User: The target is a STAS/SEC14 domain-containing protein from Winogradskyella.

Target sequence: MRDLLTFDFCQMEIYDNHIITTINDGEHIVVEQHKVLLDVAQTYFKNSNFFYLSNRINSYSLDPKVYYQVSKIENLVGLAIISDNNKAIGNAQIEKLFYNKPYKIFSNMKEAIEWGNDIINNT

Starting minibinder: MFTLEQIELMLKVIEEDYISVKELEEEIKKADGESAEFYKREYRVTAKQLKLNIEDFKELSKELEEAIKKEKKQ

Predicted structure:
């Protein structure tokens, strides 16, 4: 772990080629909050590609149009959702409709990281 | 990915969200003290998500309708 960032709505763990985000329980995520991820990407990954992992262990609402804006981050090459909760998986499927890059749902973090590394190594 | 498939997926998730909201309403009525607070939080999150998904469903349905009209004109 290179860094741990704490925002009022989430925590972000920064690694050499990926971010793991945990949204706080009870949050209502709005589209404008994509700007936080954009700032982190520009600060920590200015000259390299990275992938993003959402550790969906908490219950929150999210406007899926946020992922349309997230997809515009040029050096973000893939997005993974980690959850085994059916409601969270269902909402992730709607979010996938708005995200026009590699997007996949996993039940464990290790498989998600392996997937993200494969994307980086093949681009 | 076809737009009709997107609409069908959203309807399925909306239905599941609605059922969850109704179940949470019942749990809130039954719950005492601190357990009620948990169900109320889940209710707020689920109801907000339901509203968002309905709004997105309306937008996607409108886009499909406009695409059908444009195809008929061509």
């Amino acid at each position: 772990m290179r860094d741990l960032l704490t925002f009022d709505f989430c925590q972000m763990e920064i690694y050499d080629n990926h971010i793991i985000t945990t949204i706080n329980d009870g949050e209502h995520i709005v589209v404008e909050q994509h700007k936080v991820l954009l700032d982190v990407a520009q600060t920590y990954f200015k000259n390299s590609n990275f992938f993003y992992l959402s550790n969906r262990i908490n219950s929150y609402s999210l406007d899926p149009k946020v992922y349309y804006q997230v997809s515009k981050i040029e050096n973000l090459v893939g997005l993974a959702i980690i959850s085994d909760n059916n409601k969270a998986i269902g909402n992730a499927q709607i979010e996938k409709l708005f995200y026009n890059k590699p997007y996949k749902i996993f039940s464990n973090m290790k498989e998600a990281i392996e997937w993200g590394n494969d994307i980086i190594n093949n681009t | 990915m076809f737009t009709l498939e997107q609409i069908e997926l959203m309807l399925k998730v909306i239905e599941e969200d609605y059922i969850s909201v109704k179940e949470l309403e019942e749990e809130i009525k039954k719950a005492d003290g601190e357990s009620a607070e948990f169900y109320k939080r889940e209710y707020r999150v689920t109801a907000k998500q339901l509203k968002l998904n309905i709004e997105d469903f309306k937008e996607l349905s409108k886009e499909l309708e406009e695409a059908i009209k444009k195809e008929k004109k061509q």

Model: All structures and binding effects here are predictions from modelled interfaces, not measurements.

User: What does L9P/E42F/E59F do to the binder?

Model: It is predicted to destabilize the complex severely, leaving no reliable binding mode. In the starting design, L9 rests against target Q93, E42 hydrogen-bonds to target S59, and E59 only grazes the target. Proline probably disrupts helix 1, and phenylalanine cannot make E42's hydrogen bond. The starting design remains the incumbent.

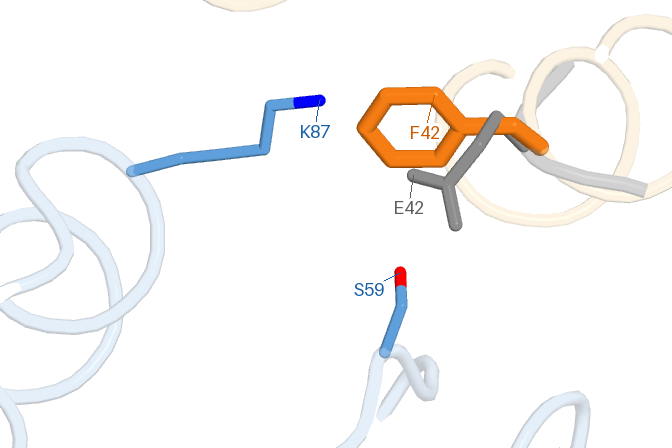
E42F near target S59 and K87, overlaid on the earlier pose, with the old side chain gray, the new one orange and target residues blue. Dashes in these pictures mark polar contacts in a single prediction; only those that persist from model to model count as bonds in the text.

User: And L52V/E59L?

Model: Predicted affinity is essentially unchanged, so neither mutation is kept. In helix 2, the smaller V52 still meets target D63, and L59 gives up only a faint contact with target K65.

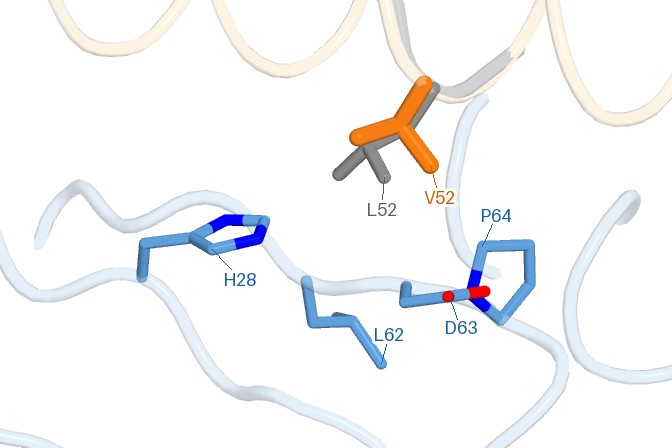
L52V beside target H28, L62, D63 and P64.

User: How does Q49N/K51R fare?

Model: The calculation strongly disfavors it and cannot place the binder with confidence. Q49 lies against target S61 and N91 and hydrogen-bonds to the backbone of target L62, whereas K51 has no lasting contact. Asparagine keeps the amide but is one carbon shorter, so it may fail to reach.

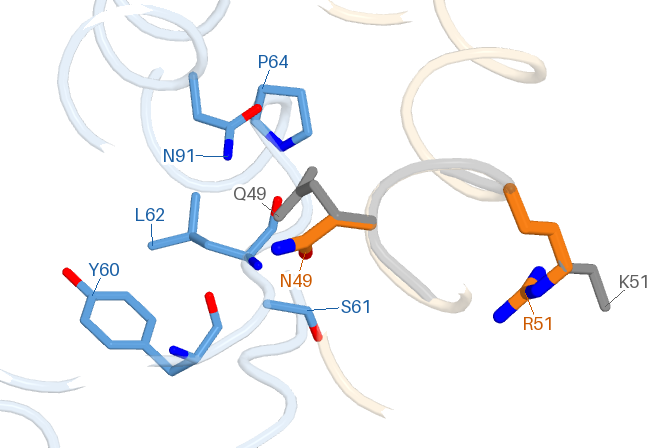
Q49N/K51R overlaid on the earlier pose, with target Y60, S61, L62, P64 and N91.

User: What about R41K/L52V/N53F?

Model: This mutant is predicted to bind better and becomes the incumbent. K41 preserves the salt bridge to target D25, and V52 stays against target D63. Where N53 touched only target I94, F53 also covers target P64 and N91. An aromatic ring suits that partly nonpolar patch and is the likeliest source of the gain, though the mutations are not separated. Elsewhere, binder R44 gains a hydrogen bond to the backbone of target G26.

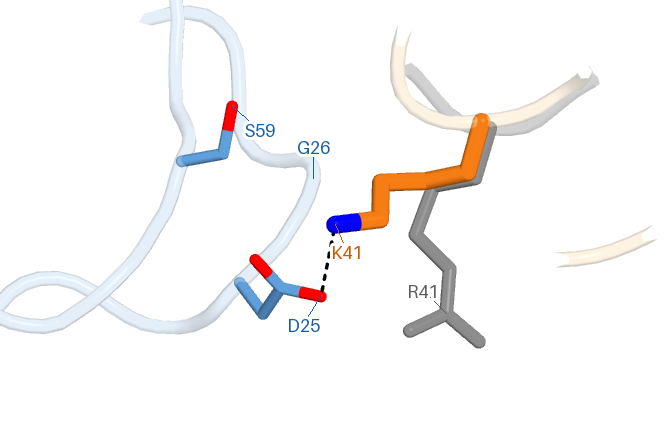
R41K with target D25, G26 and S59.

User: What happens with D17R/D56A?

Model: Predicted affinity rises, and both mutations are carried forward. D17 hardly reached the target, but the long R17 extends from helix 1 to hydrogen-bond with target N91 and the backbone of target K87. A56 gives up a salt bridge to target K65, yet removes a negative charge beside target D63 and settles against target F98. Both the added bonds and the relieved repulsion could contribute.

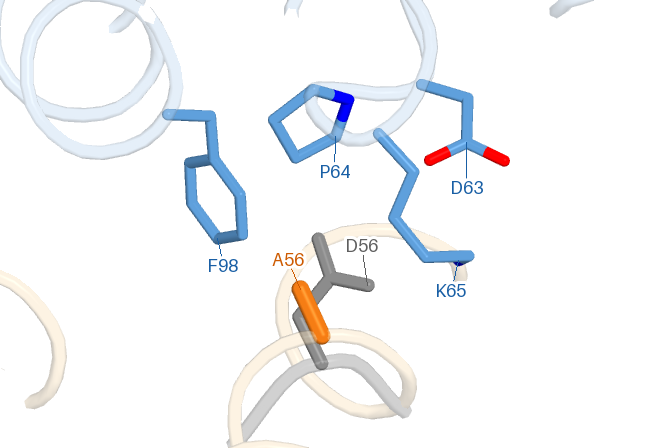
D56A among target D63, P64, K65 and F98.

User: And K48I/F53I?

Model: The complex is predicted to be much less stable. I48 keeps target H28 and adds target S61, but I53 retains only target I94, losing P64 and N91. Binder Q49 also shifts its backbone hydrogen bond from target L62 to Y60. Isoleucine seems too small to replace the ring.

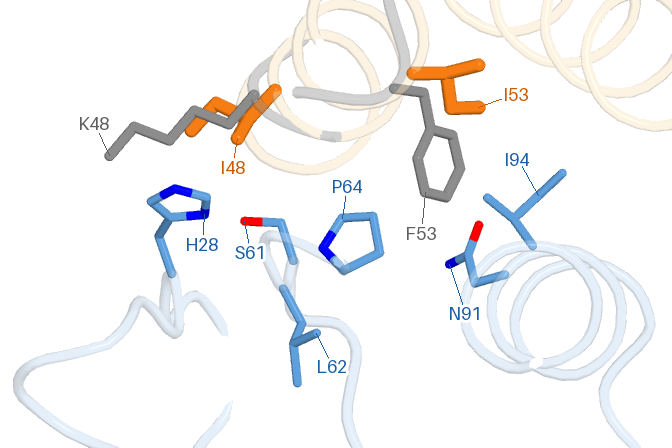
F53I and K48I with target H28, S61, L62, P64, N91 and I94.

User: What does A31S/V52L do?

Model: It is disfavored by the calculation. Loop position 31 stays off the interface. V52 now touches target H28, D63 and P64, while leucine holds only D63, and binder Q49 loses its hydrogen bond to target N91. The two side chains looked interchangeable earlier, so valine may fit better only in the remodelled interface, assuming A31S is harmless.

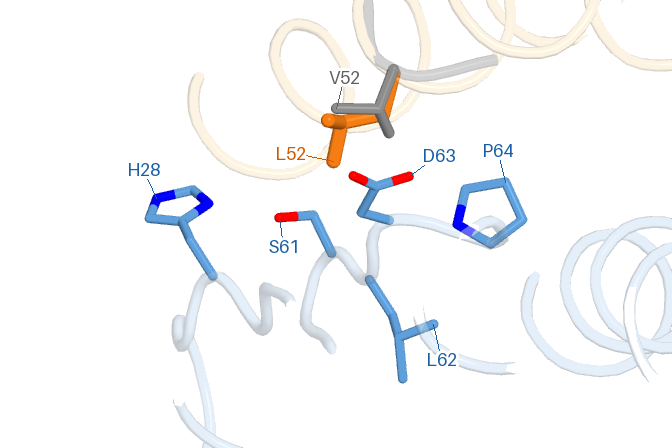
V52L beside target H28, S61, L62, D63 and P64.

User: How about F2M/V45H?

Model: Predicted affinity falls sharply. F2, in the N-terminal loop, leans on target L97 and F98, and methionine lets go of both. V45 nestles against target G26, Y60 and S61, but histidine keeps only G26, and binder K41 loosens its packing too. The larger, polar ring probably fits poorly against this target loop.

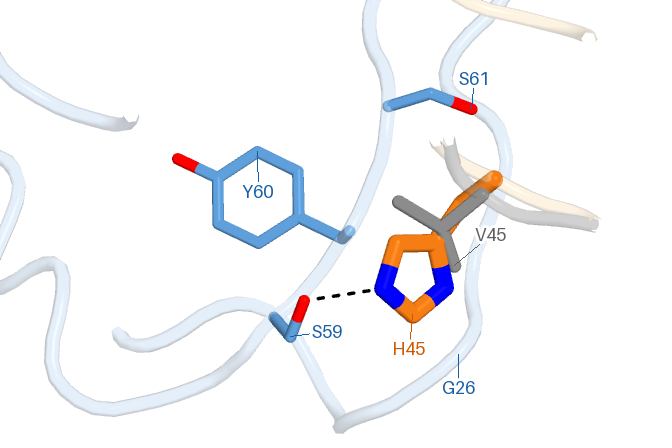
V45H with target G26, S59, Y60 and S61.

User: And F2M/T46L/Q49R?

Model: This mutant is predicted to bind far worse, with no dependable placement on the target. Besides removing the F2 ring, it replaces the T46 hydroxyl that hydrogen-bonds to target K87. Arginine at 49 is longer than glutamine and cannot accept hydrogen bonds, so it may not fit between target L62 and N91. Any of these could be responsible.

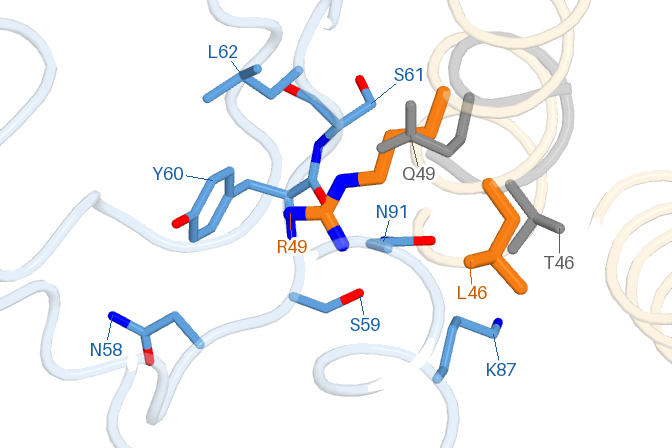
Q49R and T46L overlaid on the earlier pose, near target S61, L62, K87 and N91.

User: What is the result for L9Y/R44G/F53I?

Model: It is strongly disfavored, and the modelled arrangement is too uncertain to give new contacts. Tyrosine adds bulk where L9 meets target Q93 and I94, glycine may weaken helix 2, and position 53 again loses the ring that covers target P64 and N91.

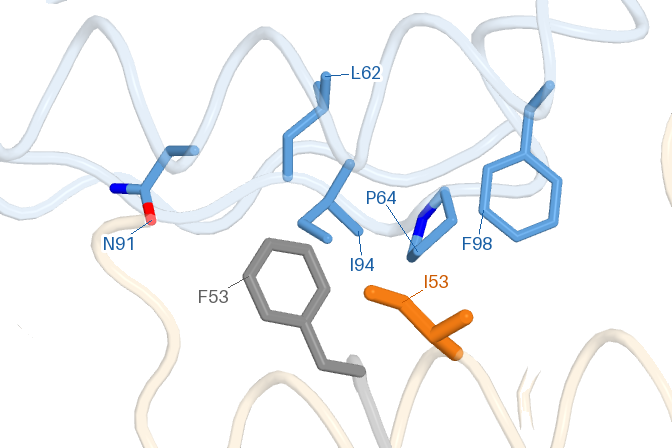
F53I with target L62, P64, N91, I94 and F98.

User: What about Q6D/K48N?

Model: The pair is predicted to stabilize the complex, making this the new incumbent. D6 touches target L97 as Q6 did, and N48 touches target H28 as K48 did. The contacts do not explain the gain.

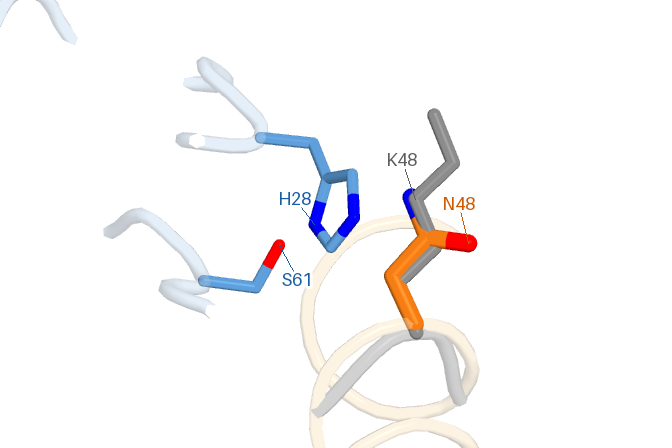
K48N beside target H28 and S61.

User: How does R17F/K41Q/F53R do?

Model: Predicted affinity drops steeply, and no trustworthy complex emerges. F17 cannot form arginine's hydrogen bonds to target K87 and N91, Q41 lacks the charge to pair with target D25, and R53 brings a charge to the patch around target P64 and I94. Their separate costs are unknown.

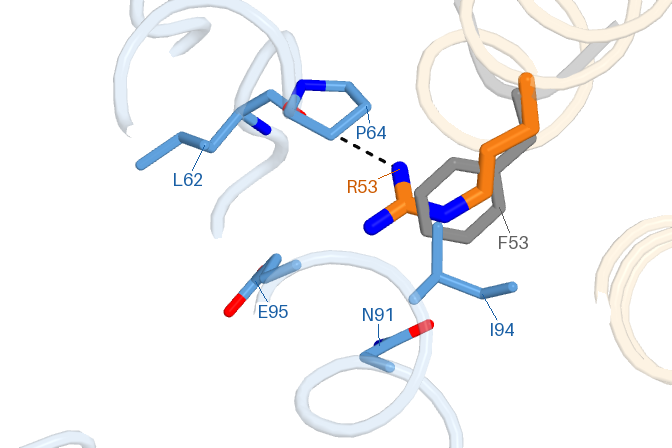
F53R with target L62, P64, N91, I94 and E95.

User: And K41D/F53Y?

Model: It is predicted to bind worse. D41 loses the salt bridge and leaves the interface, as expected of an acid facing target D25. Y53 keeps phenylalanine's contacts and adds a hydrogen bond to target N91, though binder Q49 no longer lies snugly against that residue. The charge reversal is the more obvious suspect.

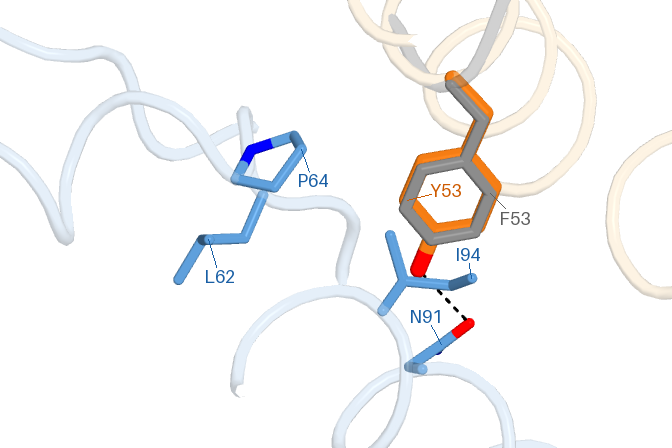
F53Y with target L62, P64, N91 and I94.

User: What does V13F/R17L do?

Model: The calculation finds little difference, and the incumbent stays. L17 loses arginine's hydrogen bonds and only brushes target K87 and N91. F13 keeps target I94 and extends over G90, whose lack of a side chain leaves room. Added packing may offset the lost bonds.

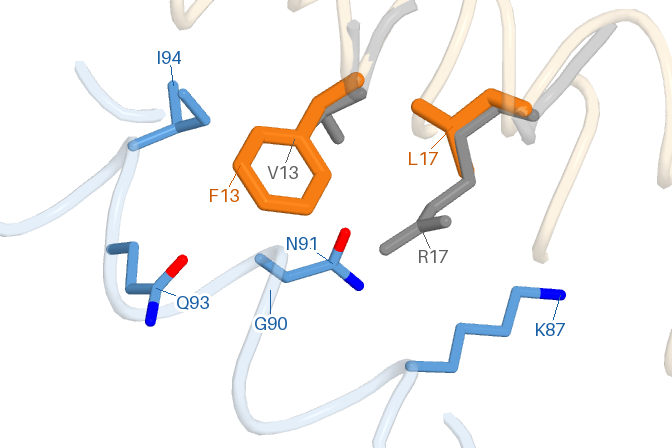
V13F and R17L with target K87, G90, N91, Q93 and I94.

User: How about F2N/N48L/E59N?

Model: Predicted affinity falls. N2 abandons target L97, and the neutral N59 loses the salt bridge that E59 now makes with target K65. L48 still touches target H28, but binder V52 no longer does. The lost nonpolar contacts and charge pair plausibly share the cost.

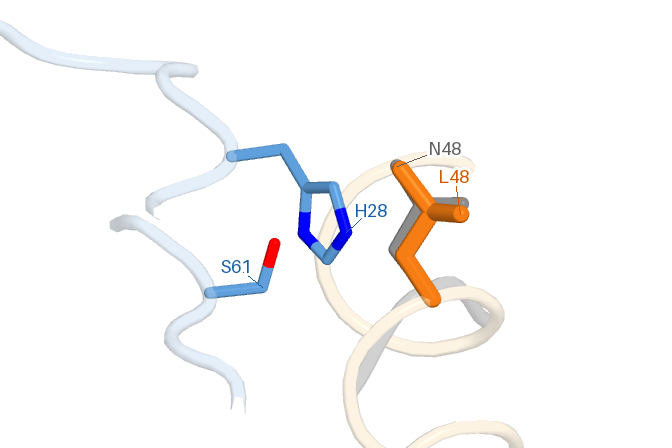
N48L beside target H28 and S61.

User: And K41H/Q49E/V52A?

Model: This combination is predicted to destabilize the complex. H41 reduces the salt bridge with target D25 to a hydrogen bond. E49 pairs with target K87 and still bonds to target N91, but loses the backbone of target L62, perhaps because a carboxylate cannot donate a hydrogen bond. A52 is too short to do more than skim target H28, D63 and P64.

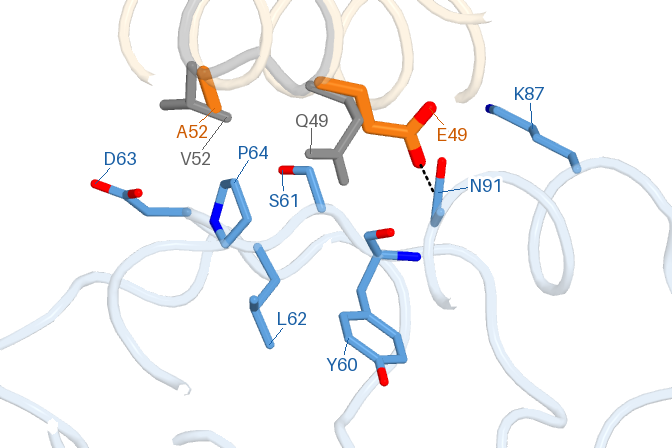
Q49E and V52A with target Y60, S61, L62, D63, P64, K87 and N91.

User: What happens with L9N/F53Y/E59W?

Model: The calculation disfavors it. N9 loses target I94 and scarcely reaches target Q93. W59 trades the salt bridge with target K65 for contact with target F98. Y53 again hydrogen-bonds to target N91 while binder Q49 loses its packing there, so the hydroxyl may crowd its neighbor, although F53Y never appears alone.

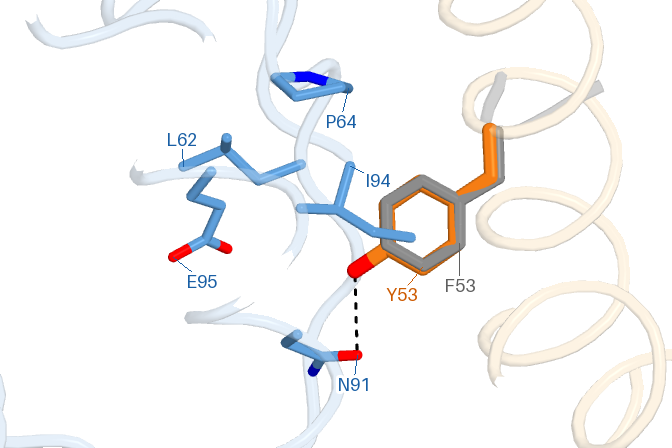
F53Y with target L62, P64, N91, I94 and E95.

User: Which design is best overall?

Model: The one carrying Q6D/D17R/R41K/K48N/L52V/N53F/D56A. It is predicted to bind far better than the starting design, with a confidently modelled interface.

Final sequence: MFTLEDIELMLKVIEERYISVKELEEEIKKADGESAEFYKKEYRVTANQLKVFIEAFKELSKELEEAIKKEKKQ

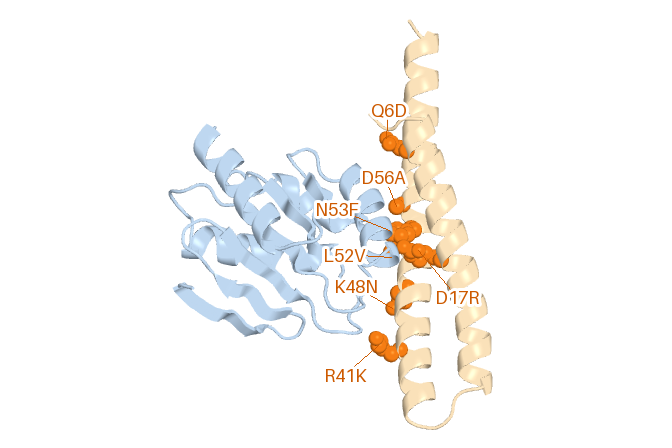
The final complex, with the target pale blue, the binder pale orange and the changed side chains as orange spheres.

User: What does this target want from a binder?

Model: The predictions favor nonpolar cover for target I94 and L97, supplied by binder F2, L9, M10 and V13, with phenylalanine at 53 spanning target P64, N91 and I94. Against the target's loops, they favor compact valines at 45 and 52, and glutamine at 49 to bond with N91 and the L62 backbone.

Around that core, the preferred binder has a positive charge at 41 for target D25, glutamate at 59 for target K65, and alanine at 56 near target D63 and F98. Arginine at 17 supplies hydrogen bonds, though leucine there with phenylalanine at 13 does about as well. D6 and N48 are favored together for reasons that remain unclear.

The calculations argue against proline in helix 1, an acid facing target D25, histidine at 45, losing the ring at 2 or 53, and changing the length or charge of Q49. Because every mutant combines mutations, these preferences for individual positions remain inferences.